# Editing a minibinder against a Fido domain-containing protein

Target, a Fido domain-containing protein: MTVFYLTAEEVLTIADHACDDMQVAVRDIGLLESAVARPAASMFGEEAYADLFDKAAALMQSLAVNHPFLDGNKRTAWLSTMVFLRINGIELRPDIDAAEHLIISVATGDVEEIKVIAEGLRRLR

Starting minibinder, 91 residues: MTEEERKEAIKSLLFWVVFFDLDDDDDDEDFREEFRAIVDDLADYLFENEPPFSDDSDDAVVFVDSDGNEYVVSAKLVRFFLFLYRLFEQR

A model of the two together, with the target as the first chain:
């Protein structure tokens, strides 16, 4: 199965629209590129994140924690994760409070392990 | 992905782009339902019709639903629909 990945340009587009009347400002383009590349990362010829939810968790964590934007990093991280899963055929159906709790927990570092974040995303199916 | 599934994916994501606000304490259930209906109608219109403007327009777009109700939506939301449409076109 071929996994579809988001590009930095696509994540930037999501951020720009996710912030409504605020212009998104990239704080560090290198951090944005690094976050976007993480889901497809490999080590020793093997994918670091083979499972689709592990890939989504890596994307979400990197955007939320690395803060590539001046503002809107949490909202962008969540929306990018939803888009990534949806283009790969997976729909999340959370209530707003559940989505908020998960992304805030990741952004604050209360949840750090990729497998735990991925399981949190799985429970929002 | 079927065309029906693609349409539903785009509608769902458009809703989340506008609705998901981590700092908004003023969420209103009636507003959510009204806005969802507007997003659904806009998406159905755009699936059947070419947008009347370019990607770099800042103007608001007015469309009329089948009941004759007029809606004013930001060109930004229409551009995000086009972004999602192109994104899913290759999937």
């Amino acid at each position: 199965m071929t996994v579809f990945y988001l590009t930095a340009e696509e994540v930037l587009t999501i951020a720009d629209h996710a912030c409504d009347d605020m212009q998104v400002a990239v704080r560090d383009i290198g951090l944005l590129e690094s976050a976007v590349a993480r889901p497809a990362a490999s080590m020793f010829g093997e994918e670091a994140y083979a499972d689709l939810f592990d890939k989504a968790a890596a994307l979400m964590q990197s955007l939320a924690v690395n803060h590539p934007f001046l503002d809107g990093n949490k909202r962008t991280a969540w929306l990018s994760t939803m888009v990534f899963l949806r283009i790969n055929g997976i729909e999340l159906r959370p209530d707003i409070d559940a989505a908020e709790h998960l992304i805030i927990s990741v952004a604050t570092g209360d949840v750090e392990e990729i497998k735990v974040i991925a399981e949190g995303l799985r429970r929002l199916r | 992905m079927t065309e029906e599934e693609r349409k539903e994916a785009i509608k769902s994501l458009l809703f989340w782009v506008v609705f998901f606000d981590l700092d908004d304490d003023d969420d209103d259930e009636d507003f959510r339902e009204e806005f969802r209906a507007i997003v659904d109608d806009l998406a159905d219109y755009l699936f059947e019709n070419e947008p009347p403007f370019s990607d770099d327009s800042d103007d608001a777009v007015v469309f009329v639903d089948s009941d004759g109700n007029e809606y004013v939506v930001s060109a930004k939301l229409v551009r995000f629909f086009l972004f999602l449409y192109r994104l899913f076109e290759q999937r």

The site is largely helical. The binder's first helix lays L13, W16, F19 and F20 across a hydrophobic surface that includes target W78, M82, V83 and I96. Its third helix brings F80, F83, L87 and F88 against a neighbouring patch around target I14, H17 and I87.

All structures and effects on binding here are computed, not measured in a laboratory. Each variant is compared with the current lead, the best design so far.

## F83H

Binder F83, in helix 3, rests against target E10, T13 and I14. With F83H in place, the binder is predicted to bind far worse. No reliable bound arrangement emerges, so new contacts cannot be read. Histidine is smaller and more polar, and probably covers target I14 poorly.

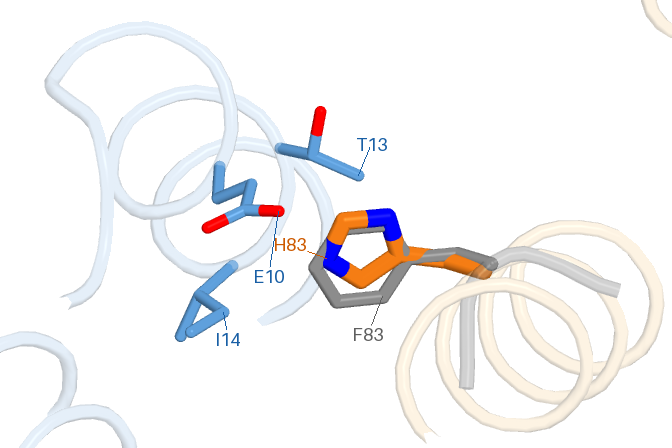
F83H beside target E10, T13 and I14, with the old side chain gray, the new one orange and target residues blue. Dashes in these pictures mark polar contacts in a single prediction; the text counts only contacts that most of the models share.

## A43T

Binder A43, in helix 2, has no consistent contact with the target. The A43T variant is expected to bind about as avidly as the current lead. Threonine also stays clear of the target, which likely explains the indifference.

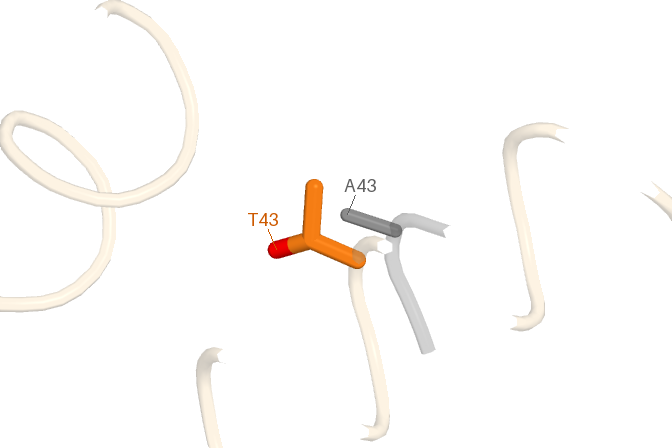
A43T, with no target residue near enough to draw.

## D23E

Binder D23 sits in a loop and has no regular target partner. There is reason to expect that D23E makes binding neither stronger nor weaker. The longer glutamate forms a salt bridge with target R75, while binder F20 loses target I96. These changes may offset each other, and the starting design remains the lead.

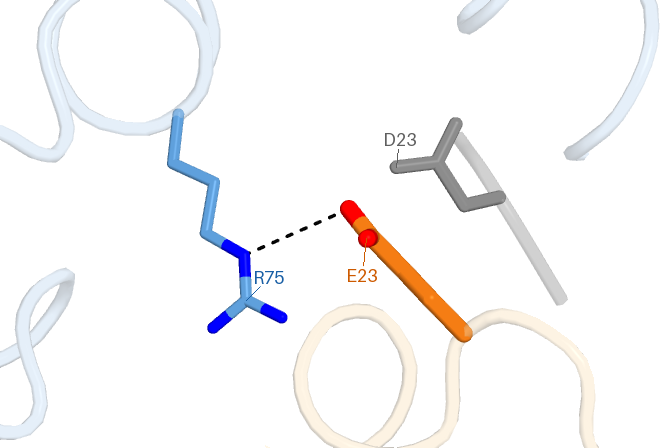
D23E and target R75, with the old binder laid onto the new pose.

## S12E

Binder S12, in helix 1, only grazes target E91. Our model suggests that S12E greatly enhances recognition of the target, and this variant becomes the current lead.

Glutamate lies against target M82. Elsewhere, binder M1 gains target R86 and binder F15 gains target I96, although some contacts go, including binder L13 with target R86. The benefit plausibly comes from a longer side chain that packs better and resettles the helix, since no new salt bridge appears.

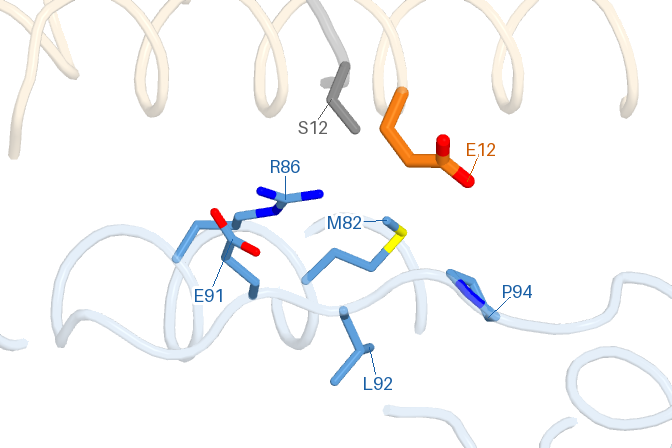
S12E among target M82, R86, E91, L92 and P94.

## R32Q

Binder R32, in helix 2, leans on target I96 and forms a salt bridge with target D97. With R32Q in place, predicted binding is far worse. Neutral glutamine loses the bridge and only brushes I96, and binder M1 and E12 lose target R86 and M82, respectively. The charge pair may help seat helix 1 as well.

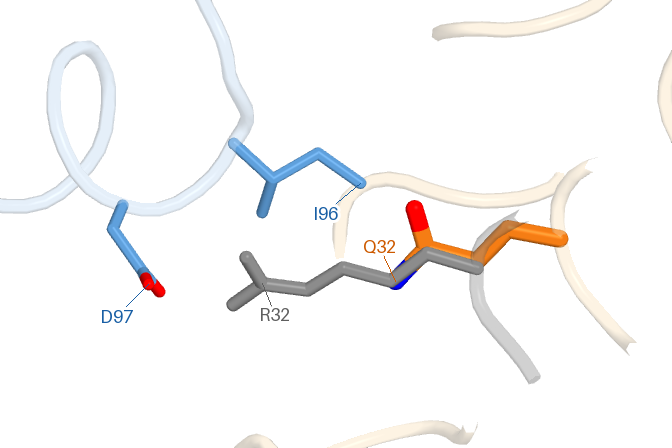
R32Q near target I96 and D97.

## R32E

This edit reverses the charge of binder R32, the partner of target I96 and D97. The variant is expected to bind far less avidly than the current lead. Glutamate still touches I96, but cannot pair with D97 and may repel it. The same M1 and E12 contacts disappear from the binder.

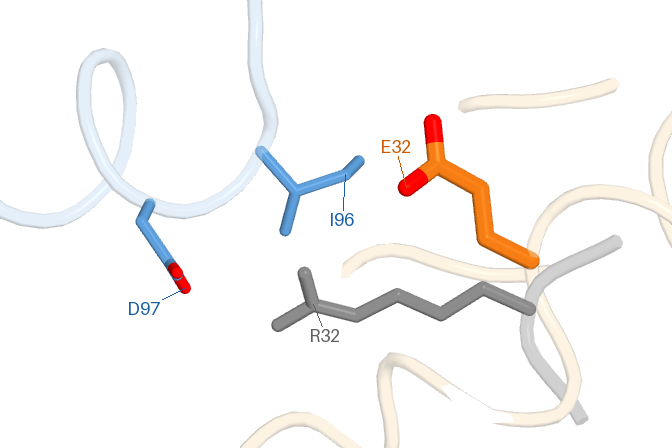
R32E near target I96 and D97.

## R32Y

Here an aromatic ring replaces binder R32 beside target I96 and D97. There is reason to expect that R32Y makes binding much weaker. Tyrosine keeps the I96 contact, but the bridge and those M1 and E12 contacts go again. Across all three replacements, the likely missing ingredient is a positive charge that reaches D97.

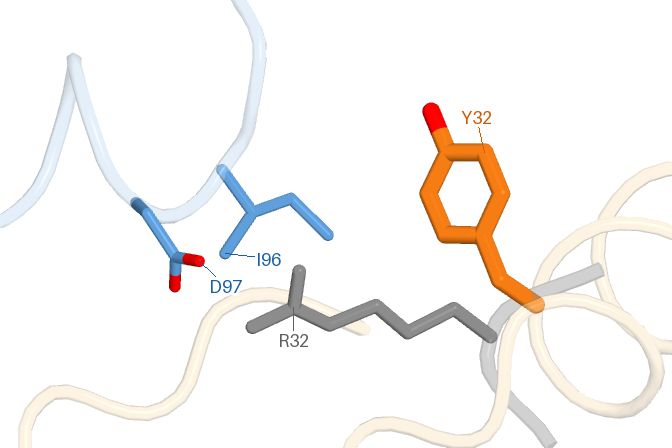
R32Y near target I96 and D97.

## R91M

The binder's terminal R91 touches target F4 and I87, hydrogen-bonds to the backbone of target Y5 and forms a salt bridge with target E10. Our model suggests that R91M hinders recognition. Methionine keeps F4 and I87 but loses both polar links, and binder L87 trades target E10 for I87. The flexible, nonpolar chain may not pack well enough to compensate.

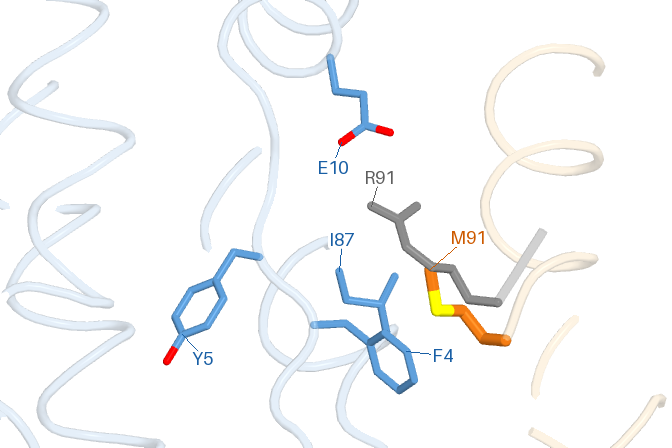
R91M with target F4, Y5, E10 and I87.

## L87H

Binder L87, in helix 3, sits against target E10 and V83. With L87H in place, the binder is predicted to bind far worse, and it cannot be placed on the target with confidence. As at binder position 83, a polar ring seems a poor substitute for hydrophobic packing.

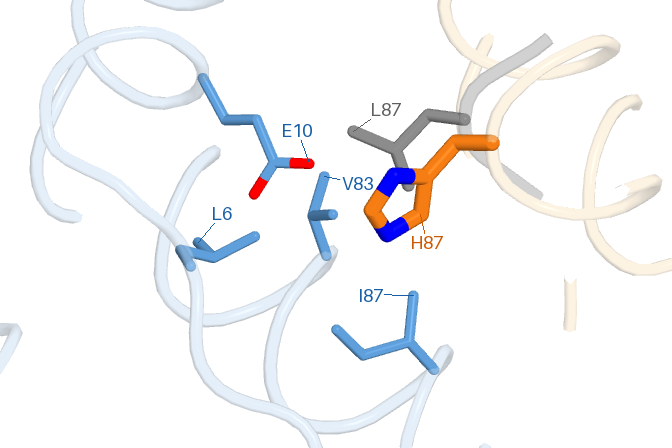
L87H with target L6, E10, V83 and I87.

## R36T

Binder R36, in helix 2, makes only glancing contact with target I96. The R36T variant is expected to bind far less avidly than the current lead. Threonine has no lasting target contact. Binder E12 leaves target M82, pairs with target R86 and approaches the like-charged E91. The small direct loss hardly explains the result, so the effect may be indirect.

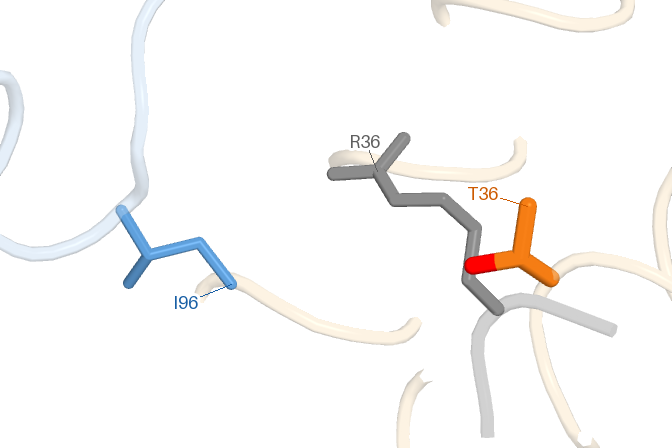
R36T near target I96.

## L13K

Binder L13, in helix 1, nestles against target M82 and V83. There is reason to expect that L13K makes binding much weaker. Lysine lies against target R86 instead, the binder shifts, and binder A9 loses its own contact with R86. Burying a charge on this hydrophobic patch is probably too costly.

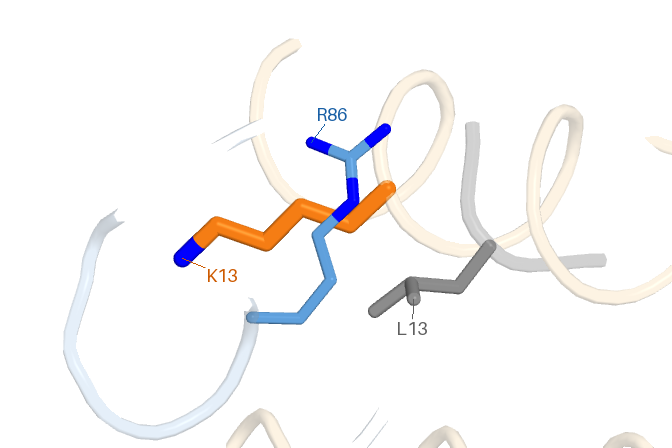
L13K and target R86, with the old binder laid onto the new pose.

## R91P

Proline replaces binder R91, which contacts target F4, Y5, E10 and I87. Our model suggests that R91P hinders recognition. Proline holds none of these contacts, probably because its short, closed ring cannot reach them.

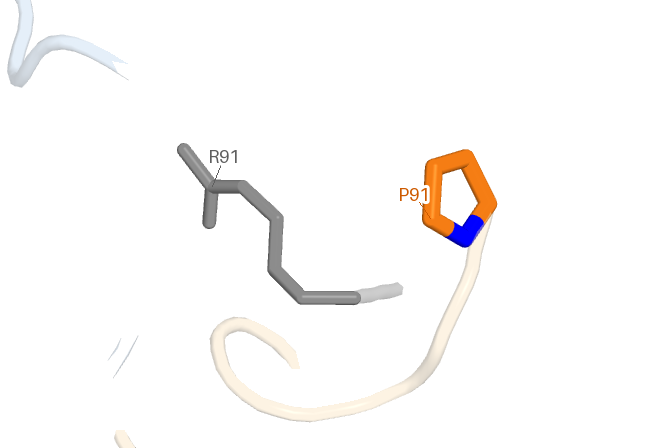
R91P, with the old binder laid onto the new pose and no target residue near enough to draw.

## F35L

Binder F35, in helix 2, makes no consistent target contact. With F35L in place, the binder is predicted to bind better, so the current lead now carries S12E and F35L. Leucine also stays off the target, so direct contacts do not explain the gain. It may adjust how the binder's own helices fit together.

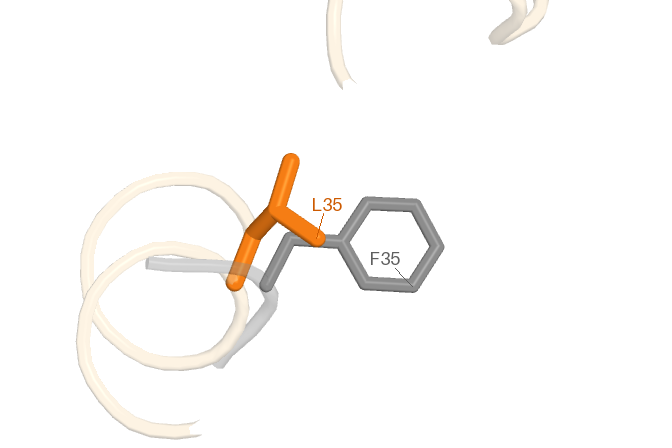
F35L, with no target residue near enough to draw.

## D26R

Binder D26 lies in a loop with no regular target partner. The D26R variant is expected to bind about as avidly as the current lead and is not kept. Arginine forms a salt bridge with target E100, but binder D27 and E29 come close to target D97. Repulsion among these acids may cancel the gain.

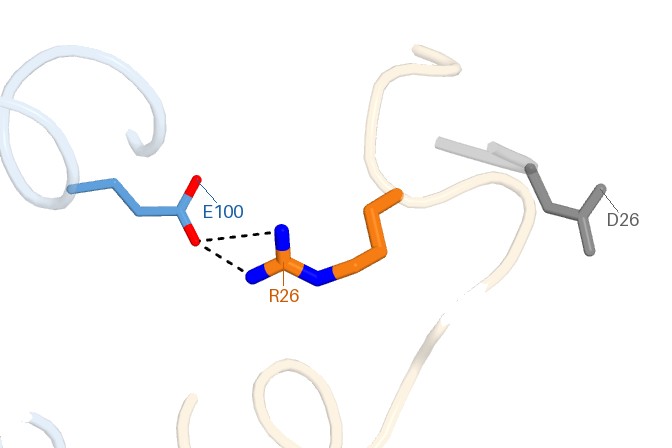
D26R and target E100, with the old binder laid onto the new pose.

## F20W

Binder F20, in helix 1, contacts target R75, W78 and L79, and its backbone hydrogen-bonds to R75. There is reason to expect that F20W leaves binding about the same, so the lead keeps phenylalanine. Tryptophan preserves the packing but exchanges that hydrogen bond for one to target E100. Either aromatic ring seems to serve.

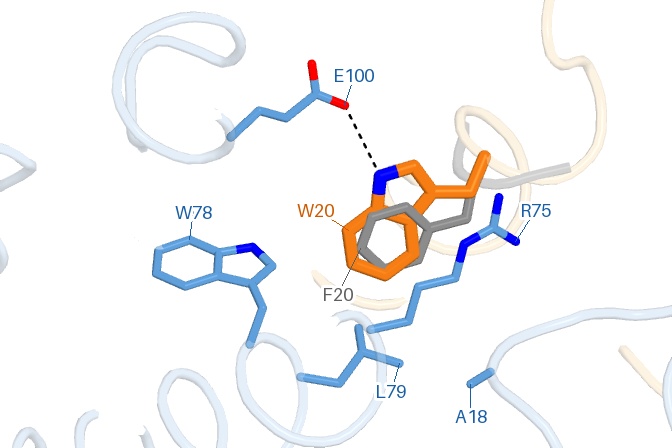
F20W among target A18, R75, W78, L79 and E100.

## A9V

Binder A9, in helix 1, sits against target R86. Our model suggests that A9V greatly hinders recognition. Valine still touches R86, but distant contacts vanish, including the salt bridge from binder D21 to target R75 and the packing of binder L87 against target V83. The branched side chain may wedge the surfaces apart.

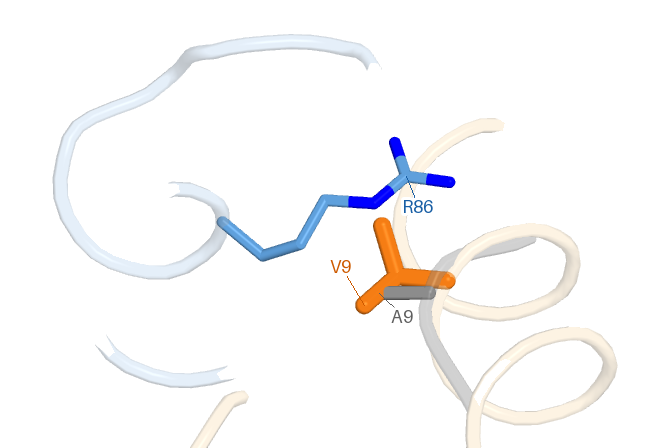
A9V beside target R86.

## R91V

Valine replaces binder R91, the partner of target F4, Y5, E10 and I87. With R91V in place, predicted binding is about the same, and the lead keeps arginine.

Like methionine, valine retains F4 and I87 and loses both polar links, so those links appear dispensable here. Its compact shape may help, as may a new backbone hydrogen bond from binder K76 to target H17. This variant also carries F35L, which R91M did not, so the cause of the difference is unresolved.

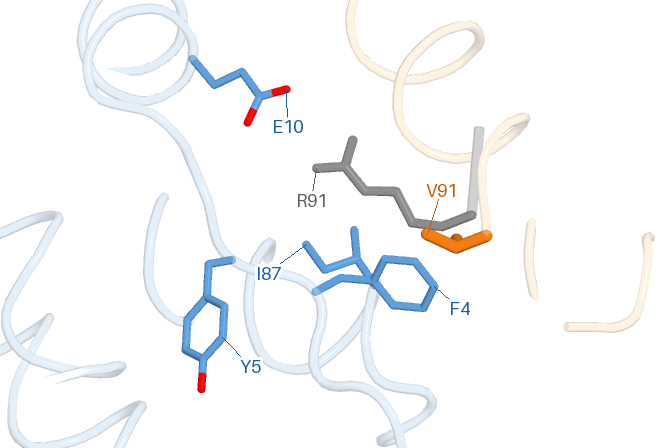
R91V with target F4, Y5, E10 and I87.

## D40E

Binder D40, in helix 2, has no lasting target contact. The D40E variant is expected to bind about as avidly as the current lead and is not kept. Glutamate preserves the charge and finds no partner, which likely explains why little changes.

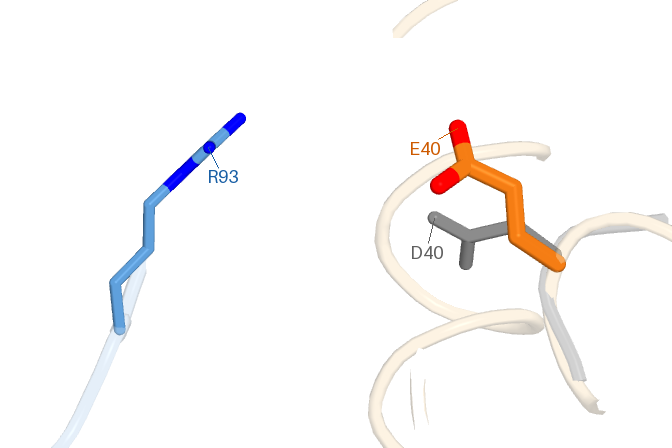
D40E near target R93.

## The resulting design

The best design carries S12E and F35L and is predicted to bind far better than the start, with a confidently modelled interface.

Its sequence: MTEEERKEAIKELLFWVVFFDLDDDDDDEDFREELRAIVDDLADYLFENEPPFSDDSDDAVVFVDSDGNEYVVSAKLVRFFLFLYRLFEQR

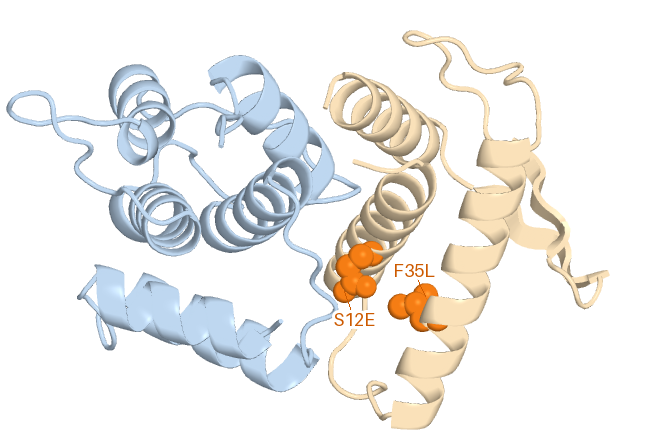
The whole complex, with the target pale blue, the binder pale orange and the S12E and F35L side chains as orange spheres.

## What this target wants from a binder

The predictions favor two helices presenting hydrophobic faces. On binder helix 1, they favor a small residue at 9 against target R86, glutamate at 12 and leucine at 13 against target M82, and an aromatic ring at 20 by target W78. On helix 3, they favor nonpolar F83 and L87 against target I14 and V83. Binder W16, F19, K76, F80 and F88 also line the interface, though no edit tests them.

On helix 2, the predictions favor arginine at 32, paired with target D97, along with leucine at 35 and arginine at 36 for less obvious reasons. At binder position 91, arginine or valine can cover target F4 and I87, whereas methionine and proline fare worse.

The predictions argue against histidine at 83 or 87, lysine at 13, added bulk at 9, and losing the arginine at 32 or 36. Extra salt bridges from binder loop positions 23 and 26 bring no predicted gain, so preserving the hydrophobic fit and the pairing with target D97 comes first.